# Mutational analysis of a minibinder against bacteriophage lambda head decoration protein D

The target was bacteriophage lambda head decoration protein D, from Hyphomicrobiales.

Target sequence: MSLGRQNALQVIHYLRIKVNFNDAGIASGVGKQWLPKGALILGTDVYIGAVFNAATTNVLLVGTVGDANNLIVAAGDVDETAVALTKGIKPTGAALGPLAAPKQVQVTYTQTGTAATAGTATIVIAYVPDNDQ

Starting binder sequence: SPSPPPEQLRALLQQFQRQIRRLQRRIQEYRQQGPDDGEAQEQMEADERRIRRIQRRIRAIRRML

A model of the two together, with the target as the first chain:
């Protein structure tokens, strides 16, 4: 929902999303909050609060349902195995520029090797809605 | 311990390699802005660190294939 009035292009909106390594469906993608049509994503911050600890690989991806699953946060943008805040991840592809349609954010976590027993991330997507109506 | 499925590892390698190419292009764009642009220099250095991290992950995965 837009906070905006005429000054809304100067007001940044945030989606704040939390995921755990074992959220149901997360290996295939979990739908979260929605971005409105015309939203311009400014950047995404990812806080790893607990290390994702599968033995071989741990990959956290953020995209939108119906598109590639990695256009907001791609493989290698974050280190899933260290507690840290990664700031200013840039979108690509269909997530670059004003969104052509309303889009549901999708978070995917995949792992290989001995299964993870821990992992949490907080994802903050900063965007400006299209309030030129 | 058992090896992870090779198809999943190969797909991840392709994602990492695409990401490296994207970061390398972005670094070249920052270099064209010149050494006096401090923000561009910081972004370029962050992308260089990200590439090195990804390269280490690629090498680790390749040892399993």
């Amino acid at each position: 929902m837009s906070l905006g009035r005429q000054n809304a292009l100067q007001v940044i909106h945030y989606l704040r999303i939390k995921v755990n390594f074992n959220d149901a469906g997360i290996a295939s993608g979990v739908g979260k909050q929605w971005l409105p049509k015309g939203a311009l994503i400014l950047g995404t911050d990812v806080y790893i609060g607990a290390v994702f600890n599968a033995a071989t690989t741990n990959v956290l991806l953020v995209g939108t349902v119906g598109d590639a699953n990695n256009l907001i946060v791609a493989a290698g943008d974050v280190d899933e195995t260290a507690v840290a805040l990664t700031k200013g991840i840039k979108p690509t592809g269909a997530a670059l520029g004003p969104l052509a349609a309303p889009k549901q954010v999708q978070v995917t976590y995949t792992q290989t090797g001995t299964a993870a027993t821990a992992g949490t991330a907080t994802i903050v997507i900063a965007y400006v809605p299209d309030n030129d109506q | 311990s058992p090896s992870p499925p090779p198809e999943q590892l190969r797909a991840l390698l392709q994602q990492f390699q695409r990401q490296i190419r994207r970061l390398q292009r972005r670094i070249q764009e920052y270099r064209q802005q010149g050494p006096d642009d401090g923000e561009a220099q910081e972004q370029m250095e962050a992308d260089e660190r990200r590439i090195r991290r990804i390269q280490r992950r690629i090498r680790a995965i390749r040892r399993m294939l």

All structures and binding changes described here were predicted computationally, and none was measured in the laboratory.

## 1. G34A/R63A/M64E

This mutant ranked worse than the starting design, which served as the baseline. In the binder's second helix, M64 had packed against target T56, whereas R63, like the loop residue G34, had no stable target contact. The mutant could not be placed reliably, and the three effects could not be separated.

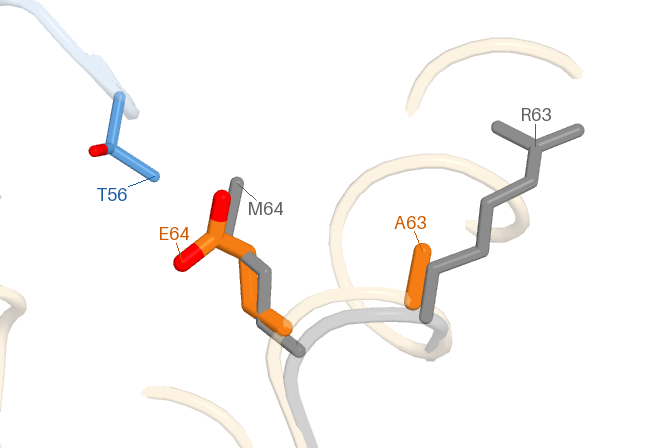
M64E and R63A overlaid on the earlier pose near target T56, with old side chains gray, new ones orange and target residues blue. In every panel, a dashed line is a polar contact in that particular model; the text follows the consensus of the predictions, so the two can differ.

## 2. R50P/R53Y/R57Q

Predicted binding was reduced by R50P/R53Y/R57Q, and the binding mode became uncertain. Binder R53 had hydrogen-bonded to the backbone of target G76 and D77, while R57 had bound the backbone of target N58 and formed a salt bridge with E80. Removing three positive charges near acidic residues may have been costly, as may placing a proline within the second helix.

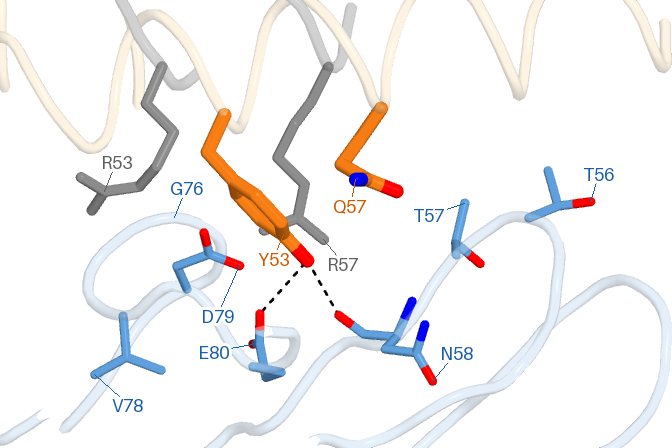
R53Y and R57Q with target N58, G76, D79 and E80.

## 3. L12K/F16L/R53Q

With L12K/F16L/R53Q the modelled interface deteriorated, leaving no dependable pose. In the binder's first helix, L12 had rested on target T57 and V59, and F16 on A75 and G76. A charge and a smaller side chain may have disrupted this nonpolar packing, although R53 was lost at the same time.

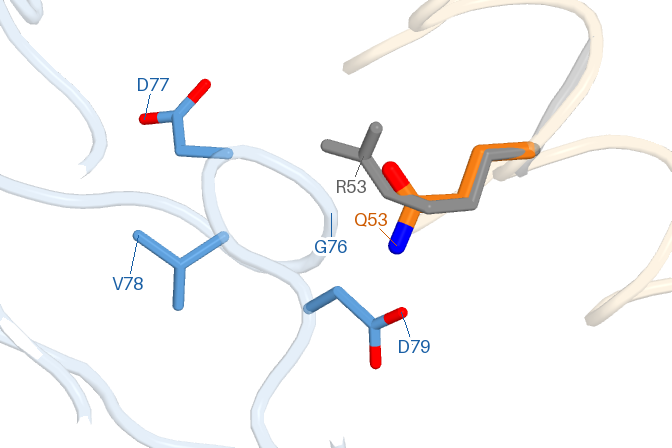
R53Q overlaid on the earlier pose, with target G76, D77 and D79.

## 4. Q8K

Q8K ranked worse. Binder Q8, in the first helix, had only grazed target T112, yet the lysine mutant had no well-defined placement. So marginal a contact did not explain the result.

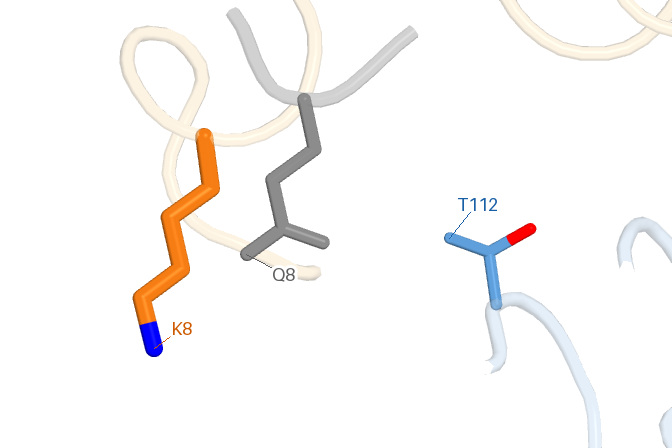
Q8K beside target T112.

## 5. M64E

M64E alone left predicted binding essentially unchanged and was not retained. Glutamate packed against target T56 as methionine had, presumably through its methylene groups. The first mutant's decline therefore probably involved G34A, R63A or the combination.

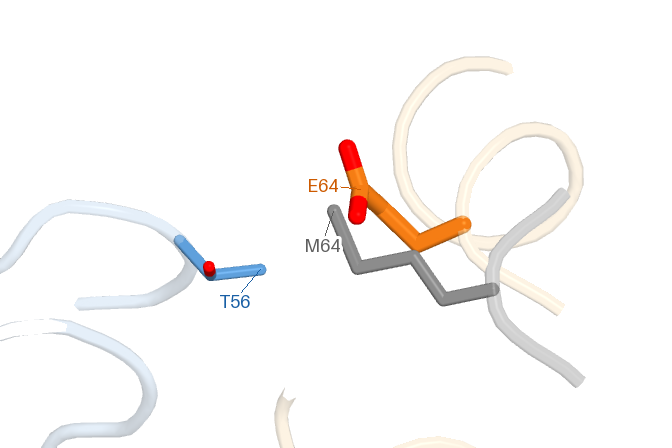
M64E beside target T56.

## 6. Q19N/A40V/M64E

The modelled interface improved greatly with Q19N/A40V/M64E, which became the baseline. In the first helix, N19 kept glutamine's hydrogen bond to target D77 and added one to the A75 backbone. Binder Q8 now packed on target T112, and binder R57 also bonded to the V78 backbone.

V40, in the second helix, made no lasting target contact, and E64 still lay against target T56. A closer fit of the shorter amide at position 19 was thus a plausible cause, but Q19N was never tested alone.

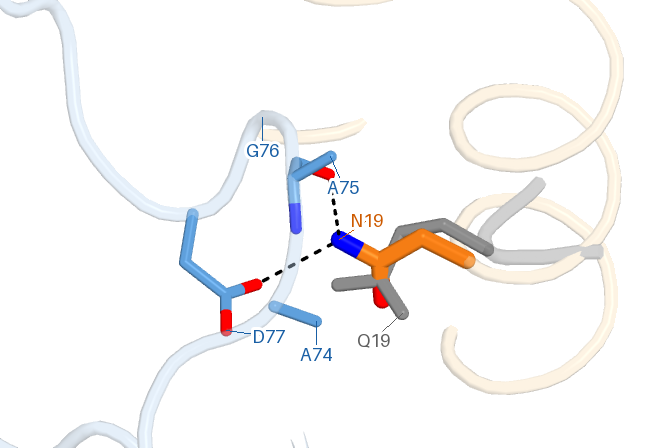
Q19N with target A74, A75, G76 and D77.

## 7. S1D/Q43M/R57T

S1D/Q43M/R57T reduced predicted binding. The binder's new threonine packed on target T57 but lacked arginine's backbone hydrogen bonds and salt bridge to E80. Q43M, in the second helix, removed a hydrogen bond to the target G88 backbone, and S1D removed a faint contact with T114. The pose shifted, bringing binder Q15 to target N69 and N70 while P4, Q8 and L12 lost packing contacts. No single mutation could be held responsible.

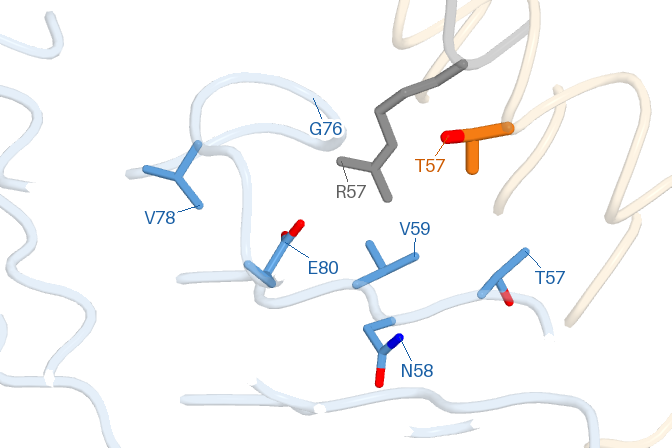
R57T with target T57, N58, V78 and E80.

## 8. S3N/Q43E/R50K

Predicted binding improved with S3N/Q43E/R50K, and all three mutations were carried forward. Binder E43 exchanged the G88 backbone bond for a salt bridge with target K90. K50 kept arginine's packing on target D77 and formed a salt bridge with it, giving up a bond to the K87 backbone. N3, in the N-terminal loop, had no stable contact. Better charge pairing probably contributed, even though binder R26 now lay near the like-charged K90.

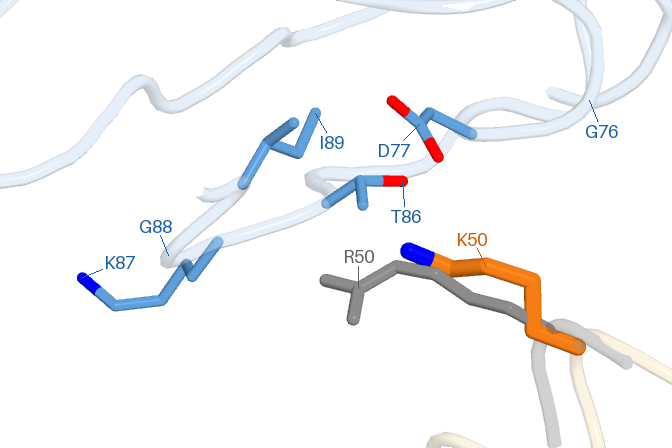
R50K with target G76, D77 and K87.

## 9. F16V

F16V ranked far worse, and the complex could no longer be modelled with confidence. The binder's phenyl ring had covered target A75 and G76, small residues that leave a surface accessible to a flat side chain. Valine was probably too short to cover it, and its β-branching also suits a helix poorly.

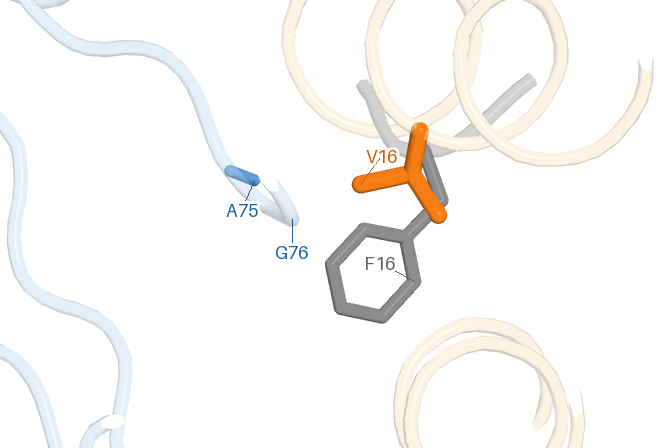
F16V with target A75 and G76.

## 10. Q8E/L9T/R53H

The modelled interface deteriorated with Q8E/L9T/R53H. Binder H53 still packed on target D79 but lost arginine's hydrogen bond to the G76 backbone. Positions 8 and 9 no longer held contact with target T112, and binder P4 and E64 came away from target T56. Either the shorter, largely neutral histidine or the loosening around the first helix could have accounted for the decline.

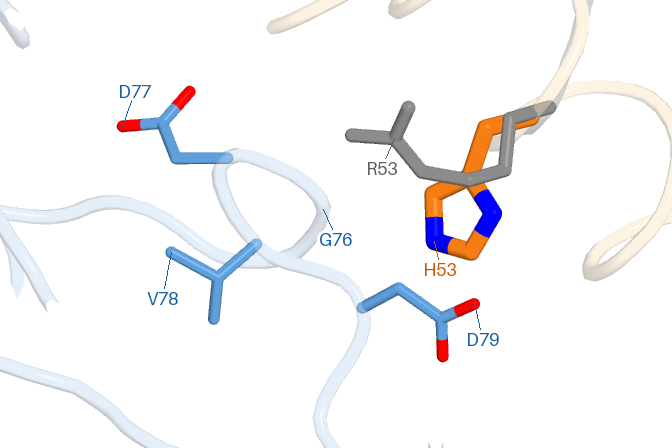
R53H with target G76, D77 and D79.

## 11. Q15D/F16L/R57L

Q15D/F16L/R57L ranked below the baseline. Binder L16 touched target A75 but no longer G76, and D15 traded packing on A75 for a hydrogen bond to N70. L57 replaced arginine's polar bonds with packing on target T57 and V59. Binder N3 engaged target T112 and G113 as P4, Q8 and L12 lost contacts. Poorer coverage at position 16 would agree with F16V, but was not isolated here.

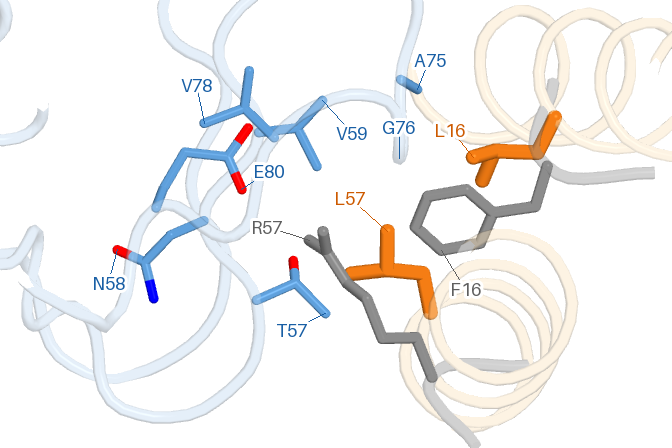
R57L and F16L with target T57, V59, A75, G76 and E80.

## 12. L12F/F16Y/R22K

Predicted binding fell sharply with L12F/F16Y/R22K, and no reliable pose emerged. Enlarging both L12 and F16 may have crowded the binder against target V59, A75 and G76, or buried the tyrosine hydroxyl without a partner. R22K also altered a first-helix residue that formed a salt bridge with target D77.

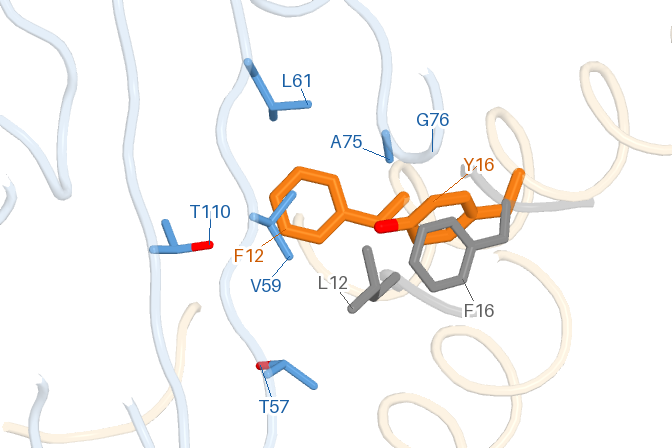
F16Y and L12F with target T57, V59, A75 and G76.

## 13. R57L

R57L by itself ranked level with the baseline and was not adopted. Leucine packed on target T57 in place of the bonds to N58, V78 and E80. The binder's N-terminal contacts rearranged as in mutant 11, and Q15 bonded to target N69. Arginine's polar network thus appeared replaceable, which pointed to Q15D, F16L or the combination as the problem in that mutant.

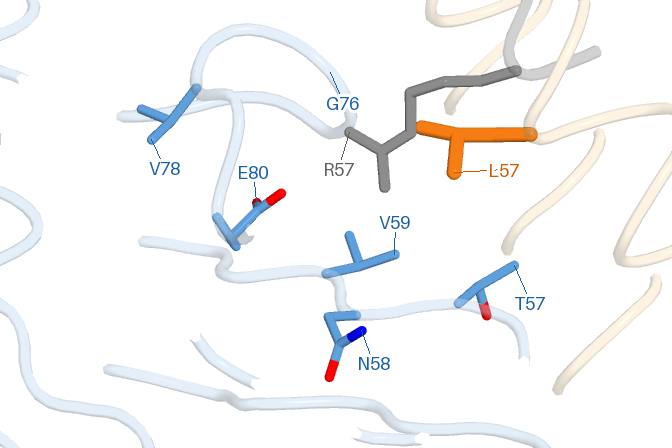
R57L with target T57, N58, V78 and E80.

## 14. K50E

K50E caused a large deterioration of the modelled interface, with no credible placement of the binder. Lysine had packed against target D77 and paired with its charge. Glutamate would instead set two carboxylates side by side, making repulsion the likely explanation.

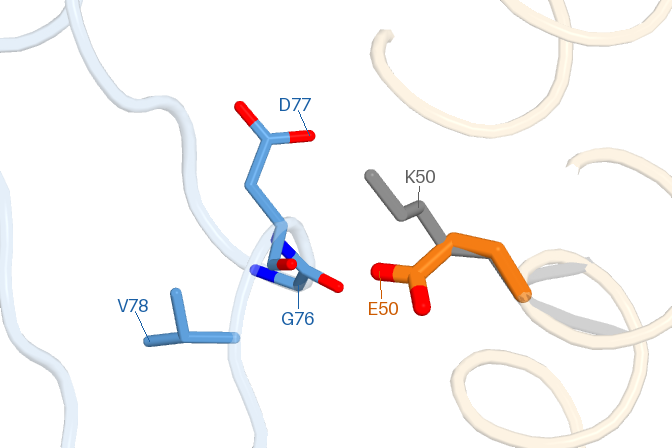
K50E overlaid on the earlier pose, with target G76, D77 and V78.

## 15. R57K

Predicted binding was about the same with R57K, so arginine stayed. Lysine preserved the salt bridge to target E80 and the bond to the N58 backbone, but not that to V78. The pose shifted, and binder N3 and Q15 gained contacts while P4, Q8 and L12 lost them, much as with R57L.

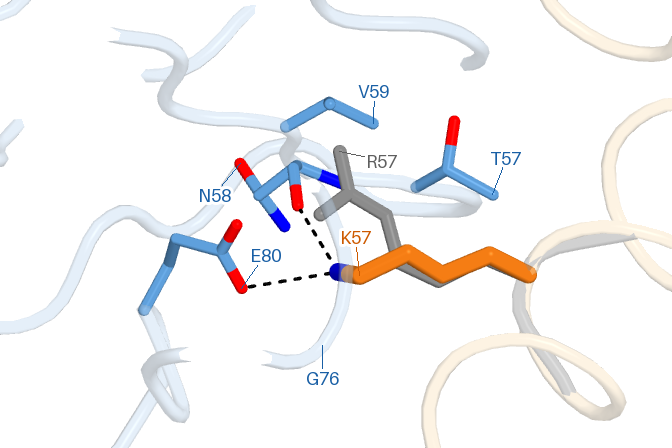
R57K with target N58 and E80, the old binder overlaid on the new pose.

## 16. I54S

I54S ranked better and became the baseline. Isoleucine, in the second helix, had packed on target G76, which serine only brushed. Binder L12 moved from target T57 to T110, and N3 engaged T112 and the G113 backbone as P4 and Q8 lost their packing. Less bulk over G76 may have let the helices settle more favorably. The N3 contacts were unlikely to be the whole explanation, having appeared earlier without benefit.

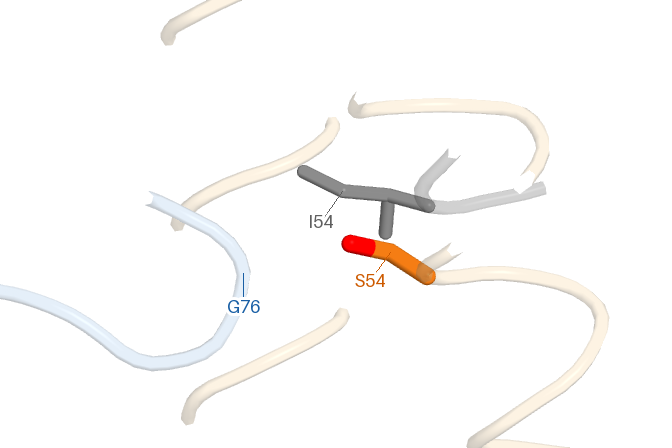
I54S beside target G76.

## 17. M44I

M44I made no appreciable difference to the ranking and was left out. Neither methionine nor isoleucine at this second-helix position kept contact with the target, consistent with a site outside the interface.

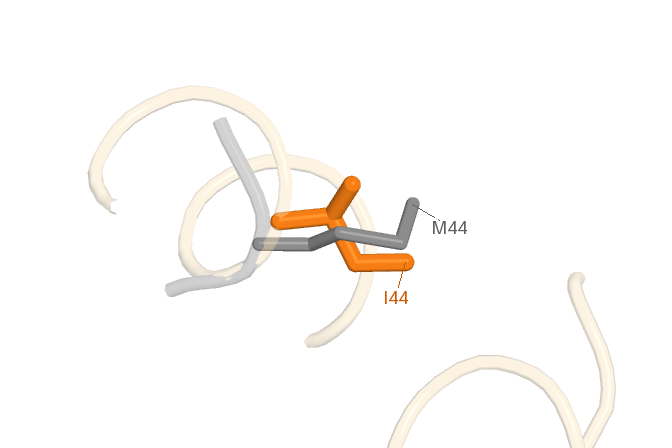
M44I, with no target residue close enough to be drawn.

## 18. F16W/R22E/K50H

F16W/R22E/K50H ranked far worse and yielded no trustworthy pose. Binder F16 had packed on target V59, A75 and G76, where tryptophan may have been too large. R22E reversed a charge paired with target D77, and K50H largely neutralized another beside it. Any of these could have contributed.

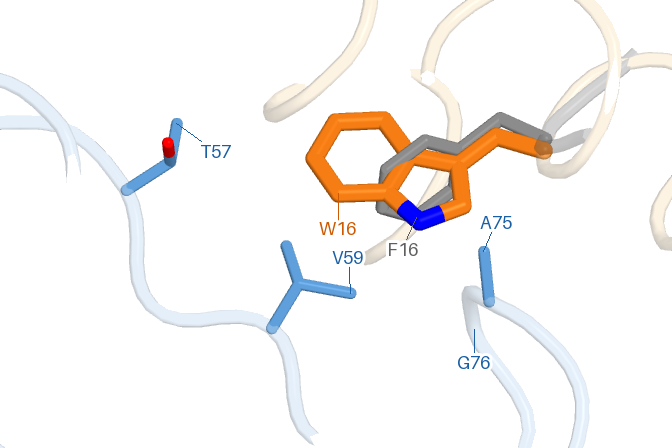
F16W overlaid on the earlier pose, with target V59, A75 and G76.

## 19. Q15L/R18D/I61L

With Q15L/R18D/I61L, predicted binding was effectively unchanged, and the baseline stood. Binder L15 lost glutamine's hydrogen bond to target N69 and made only light contacts, while R18D removed a glancing contact with N70. Leucine at binder position 61 packed on target T57 as isoleucine had, although binder R57 lost its packing there. These positions appeared tolerant, at least in combination.

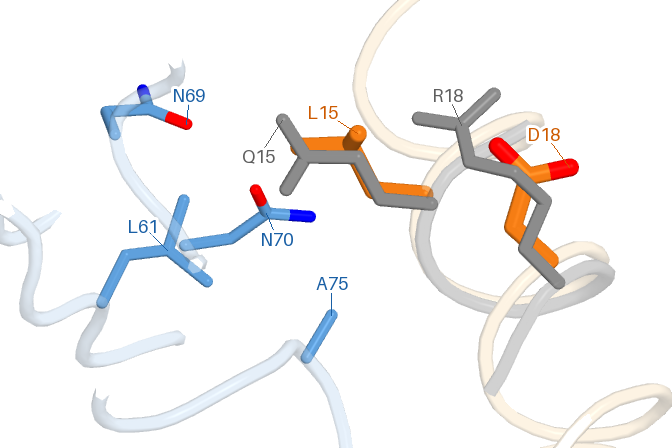
Q15L and R18D with target L61, N69, N70 and A75.

## The final design and the target's preferences

The best design was mutant 16, which carried S3N/Q19N/A40V/Q43E/R50K/I54S/M64E. It ranked far better than the start and had a confidently predicted interface.

Final binder sequence: SPNPPPEQLRALLQQFQRNIRRLQRRIQEYRQQGPDDGEVQEEMEADERKIRRSQRRIRAIRREL

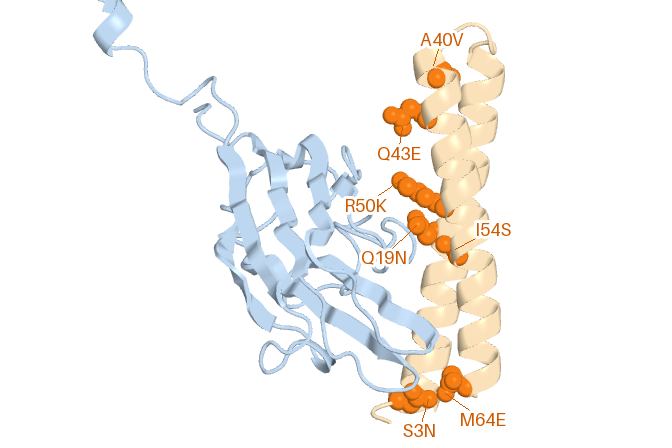
The final complex, with the target pale blue, the binder pale orange and side chains that differ from the start shown as orange spheres.

The predictions favored a binder organized around target residues A75 to D77. Phenylalanine at binder position 16 covered target V59, A75 and G76, flanked by leucine at 12, and a small serine was preferred to isoleucine at 54. Target D77 was met by a short amide at binder position 19 and positive side chains at 22 and 50, with arginine at 53 against target D79. The support for N19 and K50 as improvements came only from combined mutations, as did that for E43, modelled in mutant 8 opposite target K90.

The margins were more permissive. Binder position 57 accepted arginine, lysine or leucine, position 61 either isoleucine or leucine against target T57, and position 64 methionine or glutamate against target T56.

The predictions most clearly disfavored valine at binder position 16 and a negative charge at 50, and also disfavored lysine at 8. Every other replacement of F16, and every replacement of L12, R22 or R53, occurred in a combined mutant that ranked worse, so the models favored leaving these residues in place.